# Fitting a helical minibinder to CcgAII

The site on CcgAII, a protein from Enterobacteriaceae, poses a mixed chemical problem: hydrophobic side chains lie among acidic residues and accessible backbone groups. A binder has to cover the greasy parts without leaving polar atoms buried and unpaired. All structures and binding effects here are computed rather than measured, and may be mistaken.

Target sequence: MSDTVLDNNLRTQFNDISKRIMPMCGLIYELYQQRFSVEIDSVIDALPIAEREFALELARNEFDYLSLSERETQIQDFREDGLCSHGLDPDCCPCGCGM

Starting binder, 88 residues: SLEEAKKRLHRARVVFVSAAVELIRAIESGEASKEEIREKLRAFLEAAQRVTELIEEIKRAGGAQKVRLDEQFFQAGKEEVLEFVRAN

The two are predicted to dock like this:
């Protein structure tokens, strides 16, 4: 069961995390998504079990959260399309992912 | 479907980031002609417009919440590149 206070606190926390991470990722949205989701995993792990499902739903629906397995699938799909782990052209990835 | 639209958006973002990187590289090299830089800027702006169009298609289809952060990130990145171009 969730309430307005829990909802507001989680939204504030998730927004603060997003604002901190976004400028550190340059042009690479998938890097932002991956780093944000790692931080969210930590936040959810620290929550009481009763609150976790609500927090997970919020993160998925409003913050583009991907679980670890979803992130691993995404990276594999990128590799199958000839893209780097950040979902970009390896020769033009700002992280220098070209081999 | 929403999943197909997100795939098209992602492919457009790949082109946008590549165009941005090529534009920045040309400017930083100091060896590109003004004509070459203008051509790369045009390609960057066209790619940015395509990303914008796809985001708006998703919003019109009721997916505004699904692309909210993607759009935020895209606009910040586009503005950062344009500021770099103006400074050079």
């Amino acid at each position: 069961m969730s309430d307005t206070v829990l909802d507001n606190n989680l939204r504030t926390q998730f927004n603060d995390i997003s604002k901190r991470i976004m400028p550190m990722c340059g042009l690479i949205y998938e890097l932002y998504q991956q780093r944000f989701s790692v931080e969210i995993d930590s936040v959810i792990d620290a929550l009481p079990i009763a609150e976790r499902e609500f927090a997970l739903e919020l993160a998925r629906n409003e913050f583009d959260y991907l679980s670890l397995s979803e992130r691993e699938t995404q990276i594999q799909d990128f590799r199958e399309d000839g893209l780097c782990s950040h979902g970009l052209d390896p020769d033009c990835c700002p992280c220098g992912c070209g081999m | 479907s929403l999943e197909e639209a997100k795939k098209r958006l992602h492919r457009a973002r790949v082109v946008f980031v590549s165009a941005a990187v090529e534009l920045i590289r040309a400017i930083e090299s100091g060896e590109a002609s003004k004509e070459e830089i203008r051509e790369k800027l045009r390609a960057f702006l066209e790619a940015a417009q395509r990303v914008t169009e796809l985001i708006e298609e998703i919003k019109r289809a009721g997916g505004a919440q699904k692309v909210r952060l993607d759009e935020q990130f895209f606009q910040a990145g586009k503005e950062e590149v344009l500021e770099f171009v103006r400074a050079n």

The binder's helix 1 runs from target Tyr29 and Glu30 to the loop around Cys92, while helix 3 meets the target near Met22, Leu27 and Phe63. The starting design is the running best until a variant scores above it.

## Gln65Glu

Binder Gln65, on helix 3, only grazes target Asn61 and Glu62. Substituting glutamate is predicted to be neutral. The new carboxylate sits near that of Glu62, apparently at little cost.

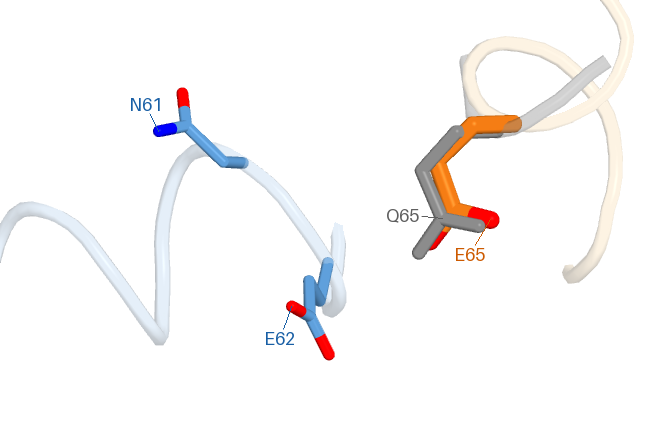
Gln65Glu, with the old side chain gray, the new one orange, and target Asn61 and Glu62 blue. These views use one predicted model apiece and draw its polar contacts as dashes; the text counts only contacts that most of the models share.

## Gln65Lys

The same glutamine, at the fringe of target Asn61 and Glu62, becomes lysine. Computed binding is essentially unchanged. Lys65 forms a salt bridge with Glu62, but since neither charge matters, water probably screens this position.

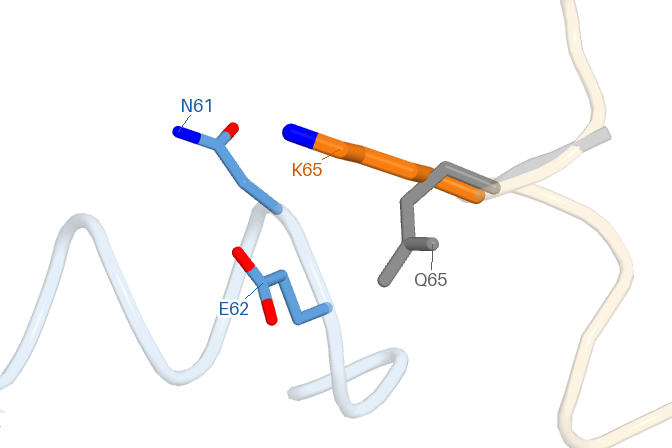
Gln65Lys beside target Asn61 and Glu62.

## Arg25Asn

Binder Arg25, on helix 1, hydrogen-bonds to the backbone of target Asp91. The asparagine variant is predicted to bind more weakly. Asn25 finds no stable partner, and binder Val21 loses its packing against target Cys92 and Pro94, suggesting a loosened hold on the loop.

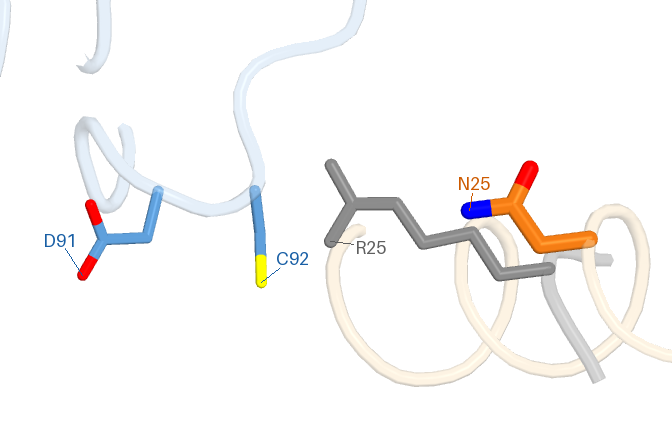
Arg25Asn with target Asp91 and Cys92.

## Gln65His, Arg68His and Val81Leu

On helix 3, binder Gln65 brushes target Asn61 and Glu62, Arg68 hydrogen-bonds to the target's Glu62 backbone, and Val81 rests against target Leu27. With all three substitutions, computed binding goes down. Neither histidine holds a contact, and Leu81 only skims Leu27. The lost hydrogen bond is a plausible cause, but is not isolated.

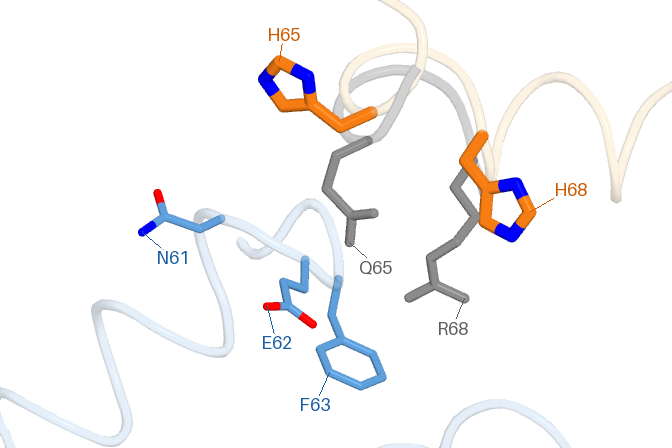
Gln65His and Arg68His with target Asn61, Glu62 and Phe63.

## Glu22Tyr

Binder Glu22, on helix 1, just reaches target Cys92. Tyrosine here scores level with the running best. The ring does lie against Cys92, so added contact need not mean better predicted binding.

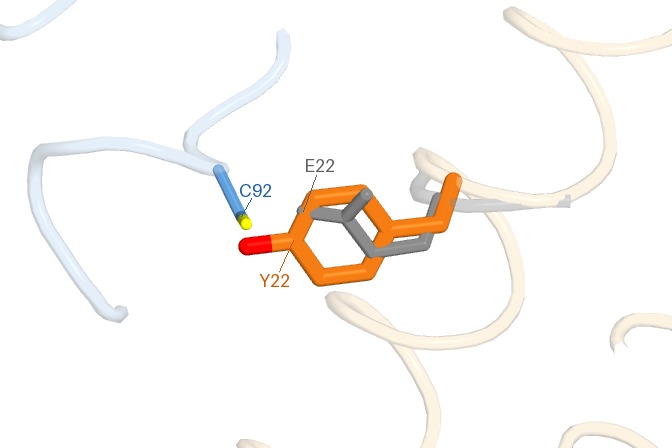
Glu22Tyr beside target Cys92.

## Val21Leu, Arg68Lys and Phe73Ile

Binder Val21 sits against target Cys92 and Pro94, and binder Arg68 bonds to the target's Glu62 backbone. Phe73, on helix 3, nestles among target Met22, Cys25 through Tyr29, and Tyr32. The variant is expected to be a weaker binder. It cannot be placed on the target with confidence, so contacts cannot explain the loss.

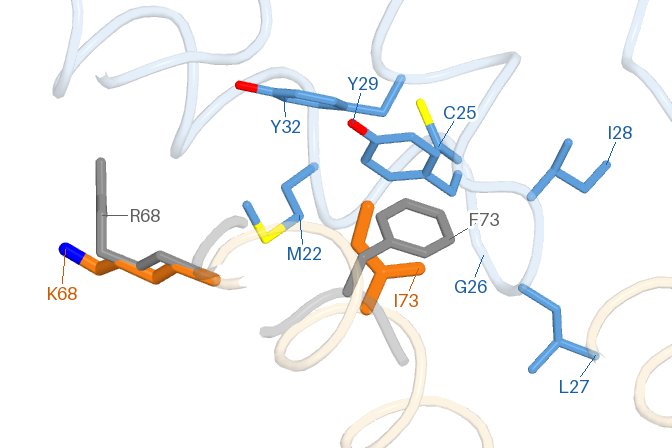
Phe73Ile and Arg68Lys with target Met22, Cys25 through Tyr29, and Tyr32.

## Arg13Phe, Val21Gln and Gln65Glu

Binder Arg13, on helix 1, leans on target Tyr29 and forms a salt bridge with Glu30. The binder's Val21 covers the target's Cys92 loop, and its Gln65 is peripheral. This variant scores far below the running best, and no reliable pose emerges. Gln65Glu alone is neutral, which casts suspicion on the other substitutions.

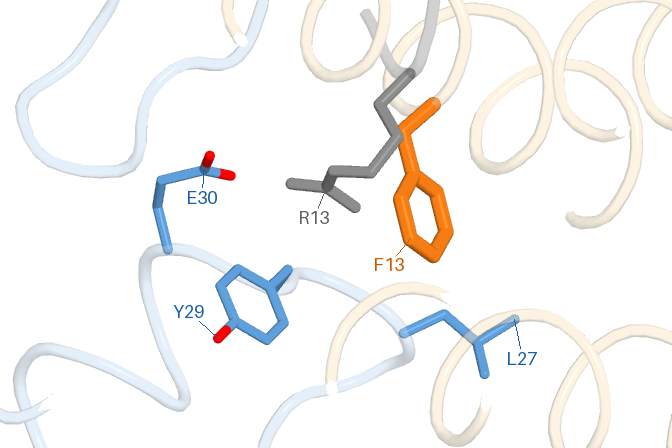
Arg13Phe with target Leu27, Tyr29 and Glu30.

## Arg13Phe, Val21Leu and Gln65Tyr

The same binder positions, facing target Glu30, Cys92 and Glu62 respectively, change again, now with a hydrophobic residue at 21. Computed binding falls steeply, and the pose is again uncertain. Phenylalanine cannot pair with Glu30, but Arg13Phe is never tested apart from a change at Val21.

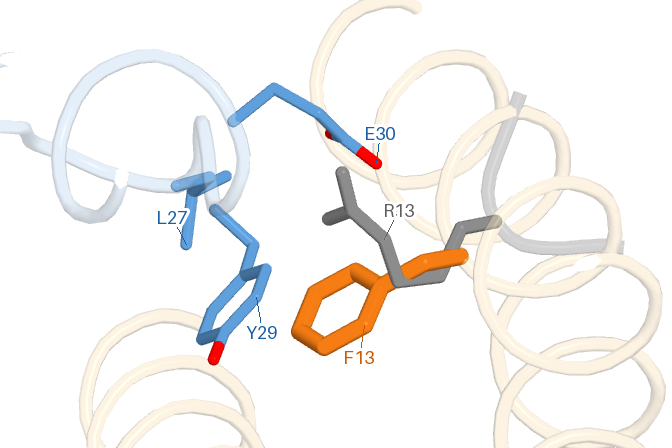
Arg13Phe in this variant, near target Leu27, Tyr29 and Glu30.

## Val21Lys

Here binder Val21, against target Cys92 and Pro94, changes alone. Lysine is predicted to be deleterious. It still touches Cys92 and hydrogen-bonds to its backbone, but gives up Pro94. Binder Val17, Ser18 and Arg25 also lose target Pro94, Cys92 and Asp91, respectively. A long, charged chain seems to disturb the loop's fit.

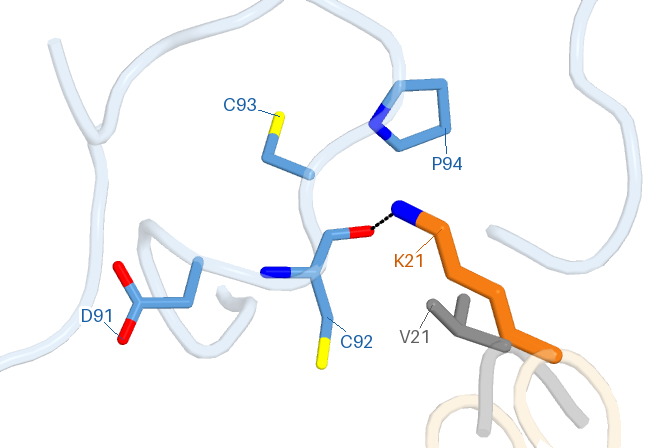
Val21Lys with target Asp91, Cys92, Cys93 and Pro94.

## Lys66Gln

Binder Lys66, on helix 3, makes glancing contact with target Asp64. Glutamine is predicted to be neutral. Its contact is equally slight, so the charge probably contributes little.

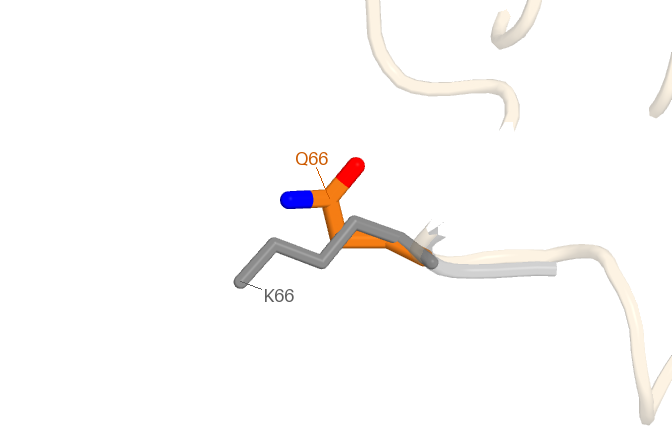
Lys66Gln, with no target residue close enough to draw.

## Ser18Asp, Arg25Thr and Val81Gln

Binder Ser18, Arg25 and Val81 meet target Cys92, the Asp91 backbone and Leu27, respectively. The variant scores about the same as the running best. Asp18 keeps Cys92 but approaches the like charge of target Asp89, while Thr25 and Gln81 have no lasting partners. Binder Val17 loses target Leu27 and Val21 loses target Pro94, although binder His10 gains packing against target Glu30. The contacts do not explain this tolerance, which cautions against treating Arg25 as essential.

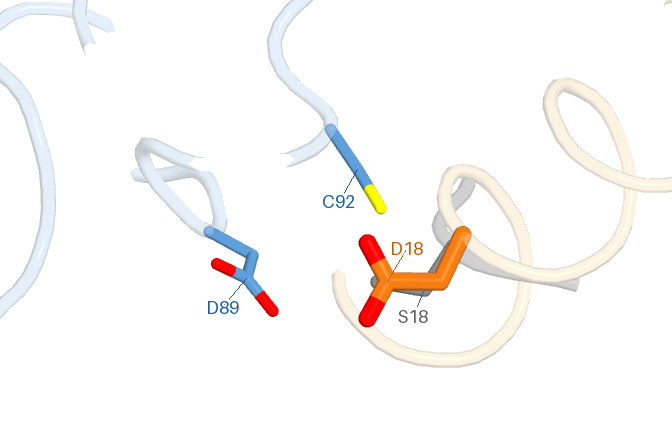
Ser18Asp with target Asp89 and Cys92.

## Val17Leu

Binder Val17, on helix 1, fits among target Leu27, Leu88 and Pro94. The leucine variant is predicted to bind more weakly. Leu17 retains only Leu88, binder Phe73 loses target Cys25 and Gly26, and binder Val81 loses target Leu27. Leucine branches farther from the backbone, a shape that may unsettle both contacting helices.

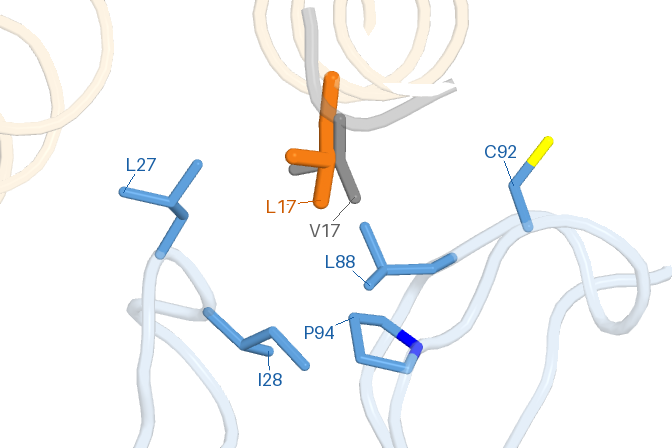
Val17Leu among target Leu27, Ile28, Leu88, Cys92 and Pro94.

## Phe73Asn

Binder Phe73 spreads its ring across target Met22, Cys25 through Tyr29, and Tyr32. Asparagine is predicted to be beneficial, and this variant becomes the running best. Asn73 keeps Met22 and Tyr29 and hydrogen-bonds to the Gly26 backbone. Binder Leu69 settles against target Met22 and Tyr29, and binder His10 against target Glu30, though binder Arg13 loses its salt bridge. The small amide probably satisfies a backbone group that the ring could only cover, while leaving room for Leu69.

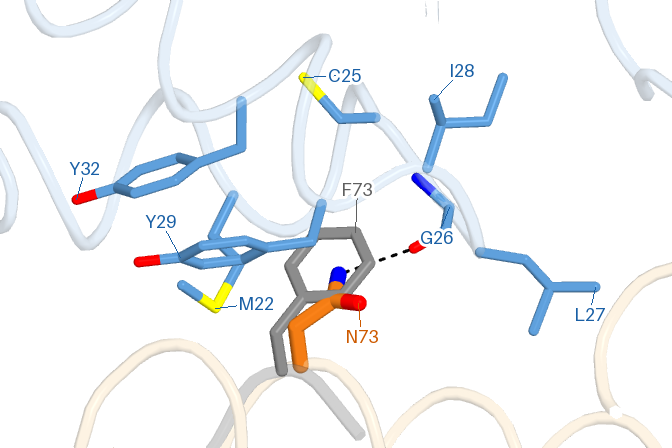
Phe73Asn with target Met22, Cys25 through Tyr29, and Tyr32.

## Val17Ile

With Asn73 carried forward, isoleucine replaces binder Val17 amid target Leu27, Leu88 and Pro94. Computed binding goes down. Ile17 keeps the same partners, and binder Arg13 slips off target Tyr29, a small change that does not clearly explain the result.

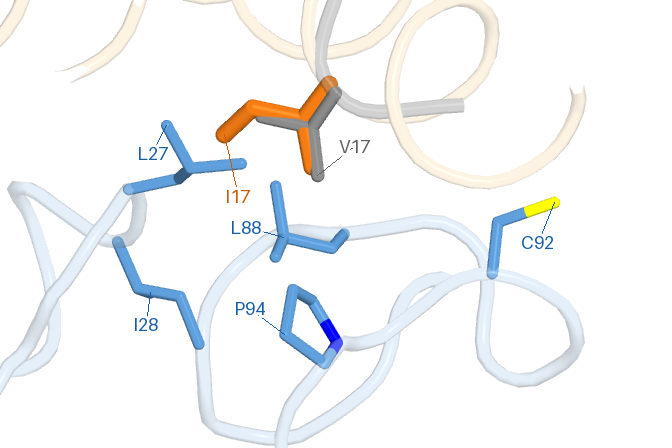
Val17Ile among target Leu27, Ile28, Leu88, Cys92 and Pro94.

## Val17Ile, Asp70Ile and Val81Thr

Again on the Asn73 design, Val17Ile is joined by helix 3 substitutions at Asp70, which lies on target Tyr29, and Val81, which lies on target Leu27. The variant is predicted to bind more tightly and becomes the running best.

Ile17 keeps valine's partners, Ile70 stays on Tyr29, and Thr81 only grazes Leu27. Binder Arg13 recovers its salt bridge to target Glu30 but releases Tyr29 and the Leu27 backbone. Binder Val14 gains packing with target Leu88, while binder His10 loses packing with Glu30. Isoleucine may suit the tyrosine ring better than a carboxylate does, but the credit belongs to the combination, particularly as Val17Ile alone is predicted to be deleterious.

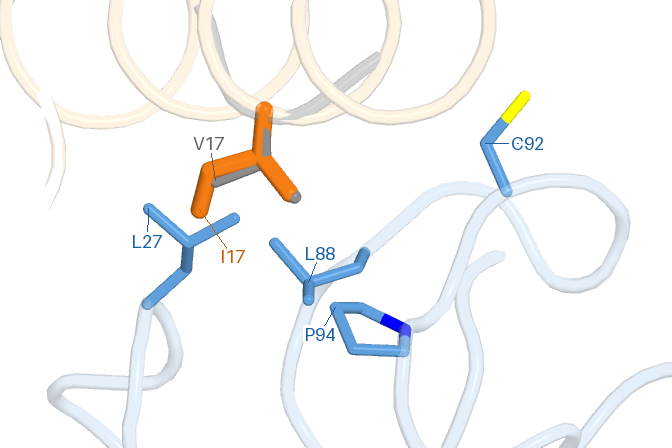
Val17Ile with target Leu27, Leu88, Cys92 and Pro94.

## Gln65Asn, Ile70Pro and Thr81Ile

In the new running best, binder Gln65 skims target Asn61 and Glu62, Ile70 rests on target Tyr29, and Thr81 brushes target Leu27. Together the substitutions are predicted to be neutral, and are not kept. Asn65 grazes Asn61, Pro70 holds Tyr29, and Ile81 restores packing with Leu27. Binder Gln72 gains target Met22 as binder Leu69 loses target Tyr32, so gains and losses may cancel.

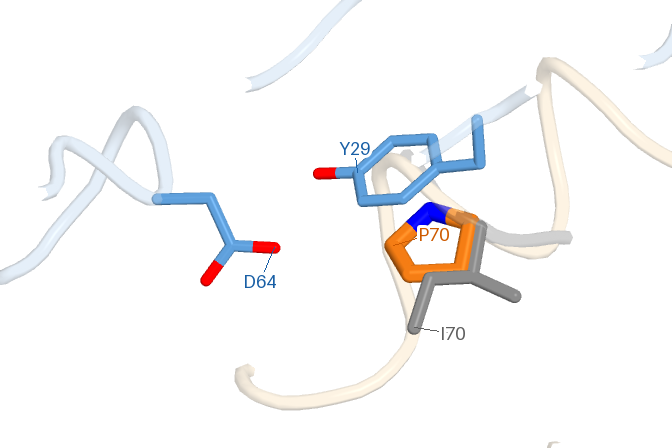
Ile70Pro with target Tyr29 and Asp64.

## The resulting design and what the target wants

The overall best carries Val17Ile, Asp70Ile, Phe73Asn and Val81Thr. It is expected to be a far stronger binder than the start, and its interface is modelled with confidence.

Final sequence: SLEEAKKRLHRARVVFISAAVELIRAIESGEASKEEIREKLRAFLEAAQRVTELIEEIKRAGGAQKVRLIEQNFQAGKEETLEFVRAN

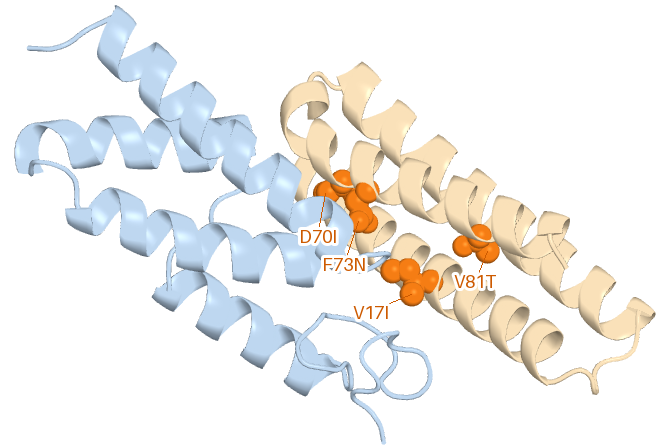
The final complex, with the target pale blue, the binder pale orange, and side chains that differ from the start as orange spheres.

On binder helix 1, the predictions favor compact, beta-branched hydrophobic residues at 14, 17 and 21, over target Leu27, Leu88, Cys92 and Pro94, with Ile17 favored only in combination. Polar anchors flank them: binder His10 hydrogen-bonds to target Glu30 and the Gly87 backbone, Arg13 pairs with target Glu30, and Arg25 reaches the target's Asp91 backbone.

On helix 3, they favor a small amide at 73 facing the target's Gly26 backbone, nonpolar residues at 69 and 70 over target Met22, Tyr29, Tyr32 and Phe63, and keeping Arg68 by the target's Glu62 backbone. The single substitutions at binder positions 22, 65 and 66 offer no predicted gain. The predictions argue against leucine at 17, lysine at 21 and asparagine at 25 and, less directly, against replacing Arg13 or Arg68.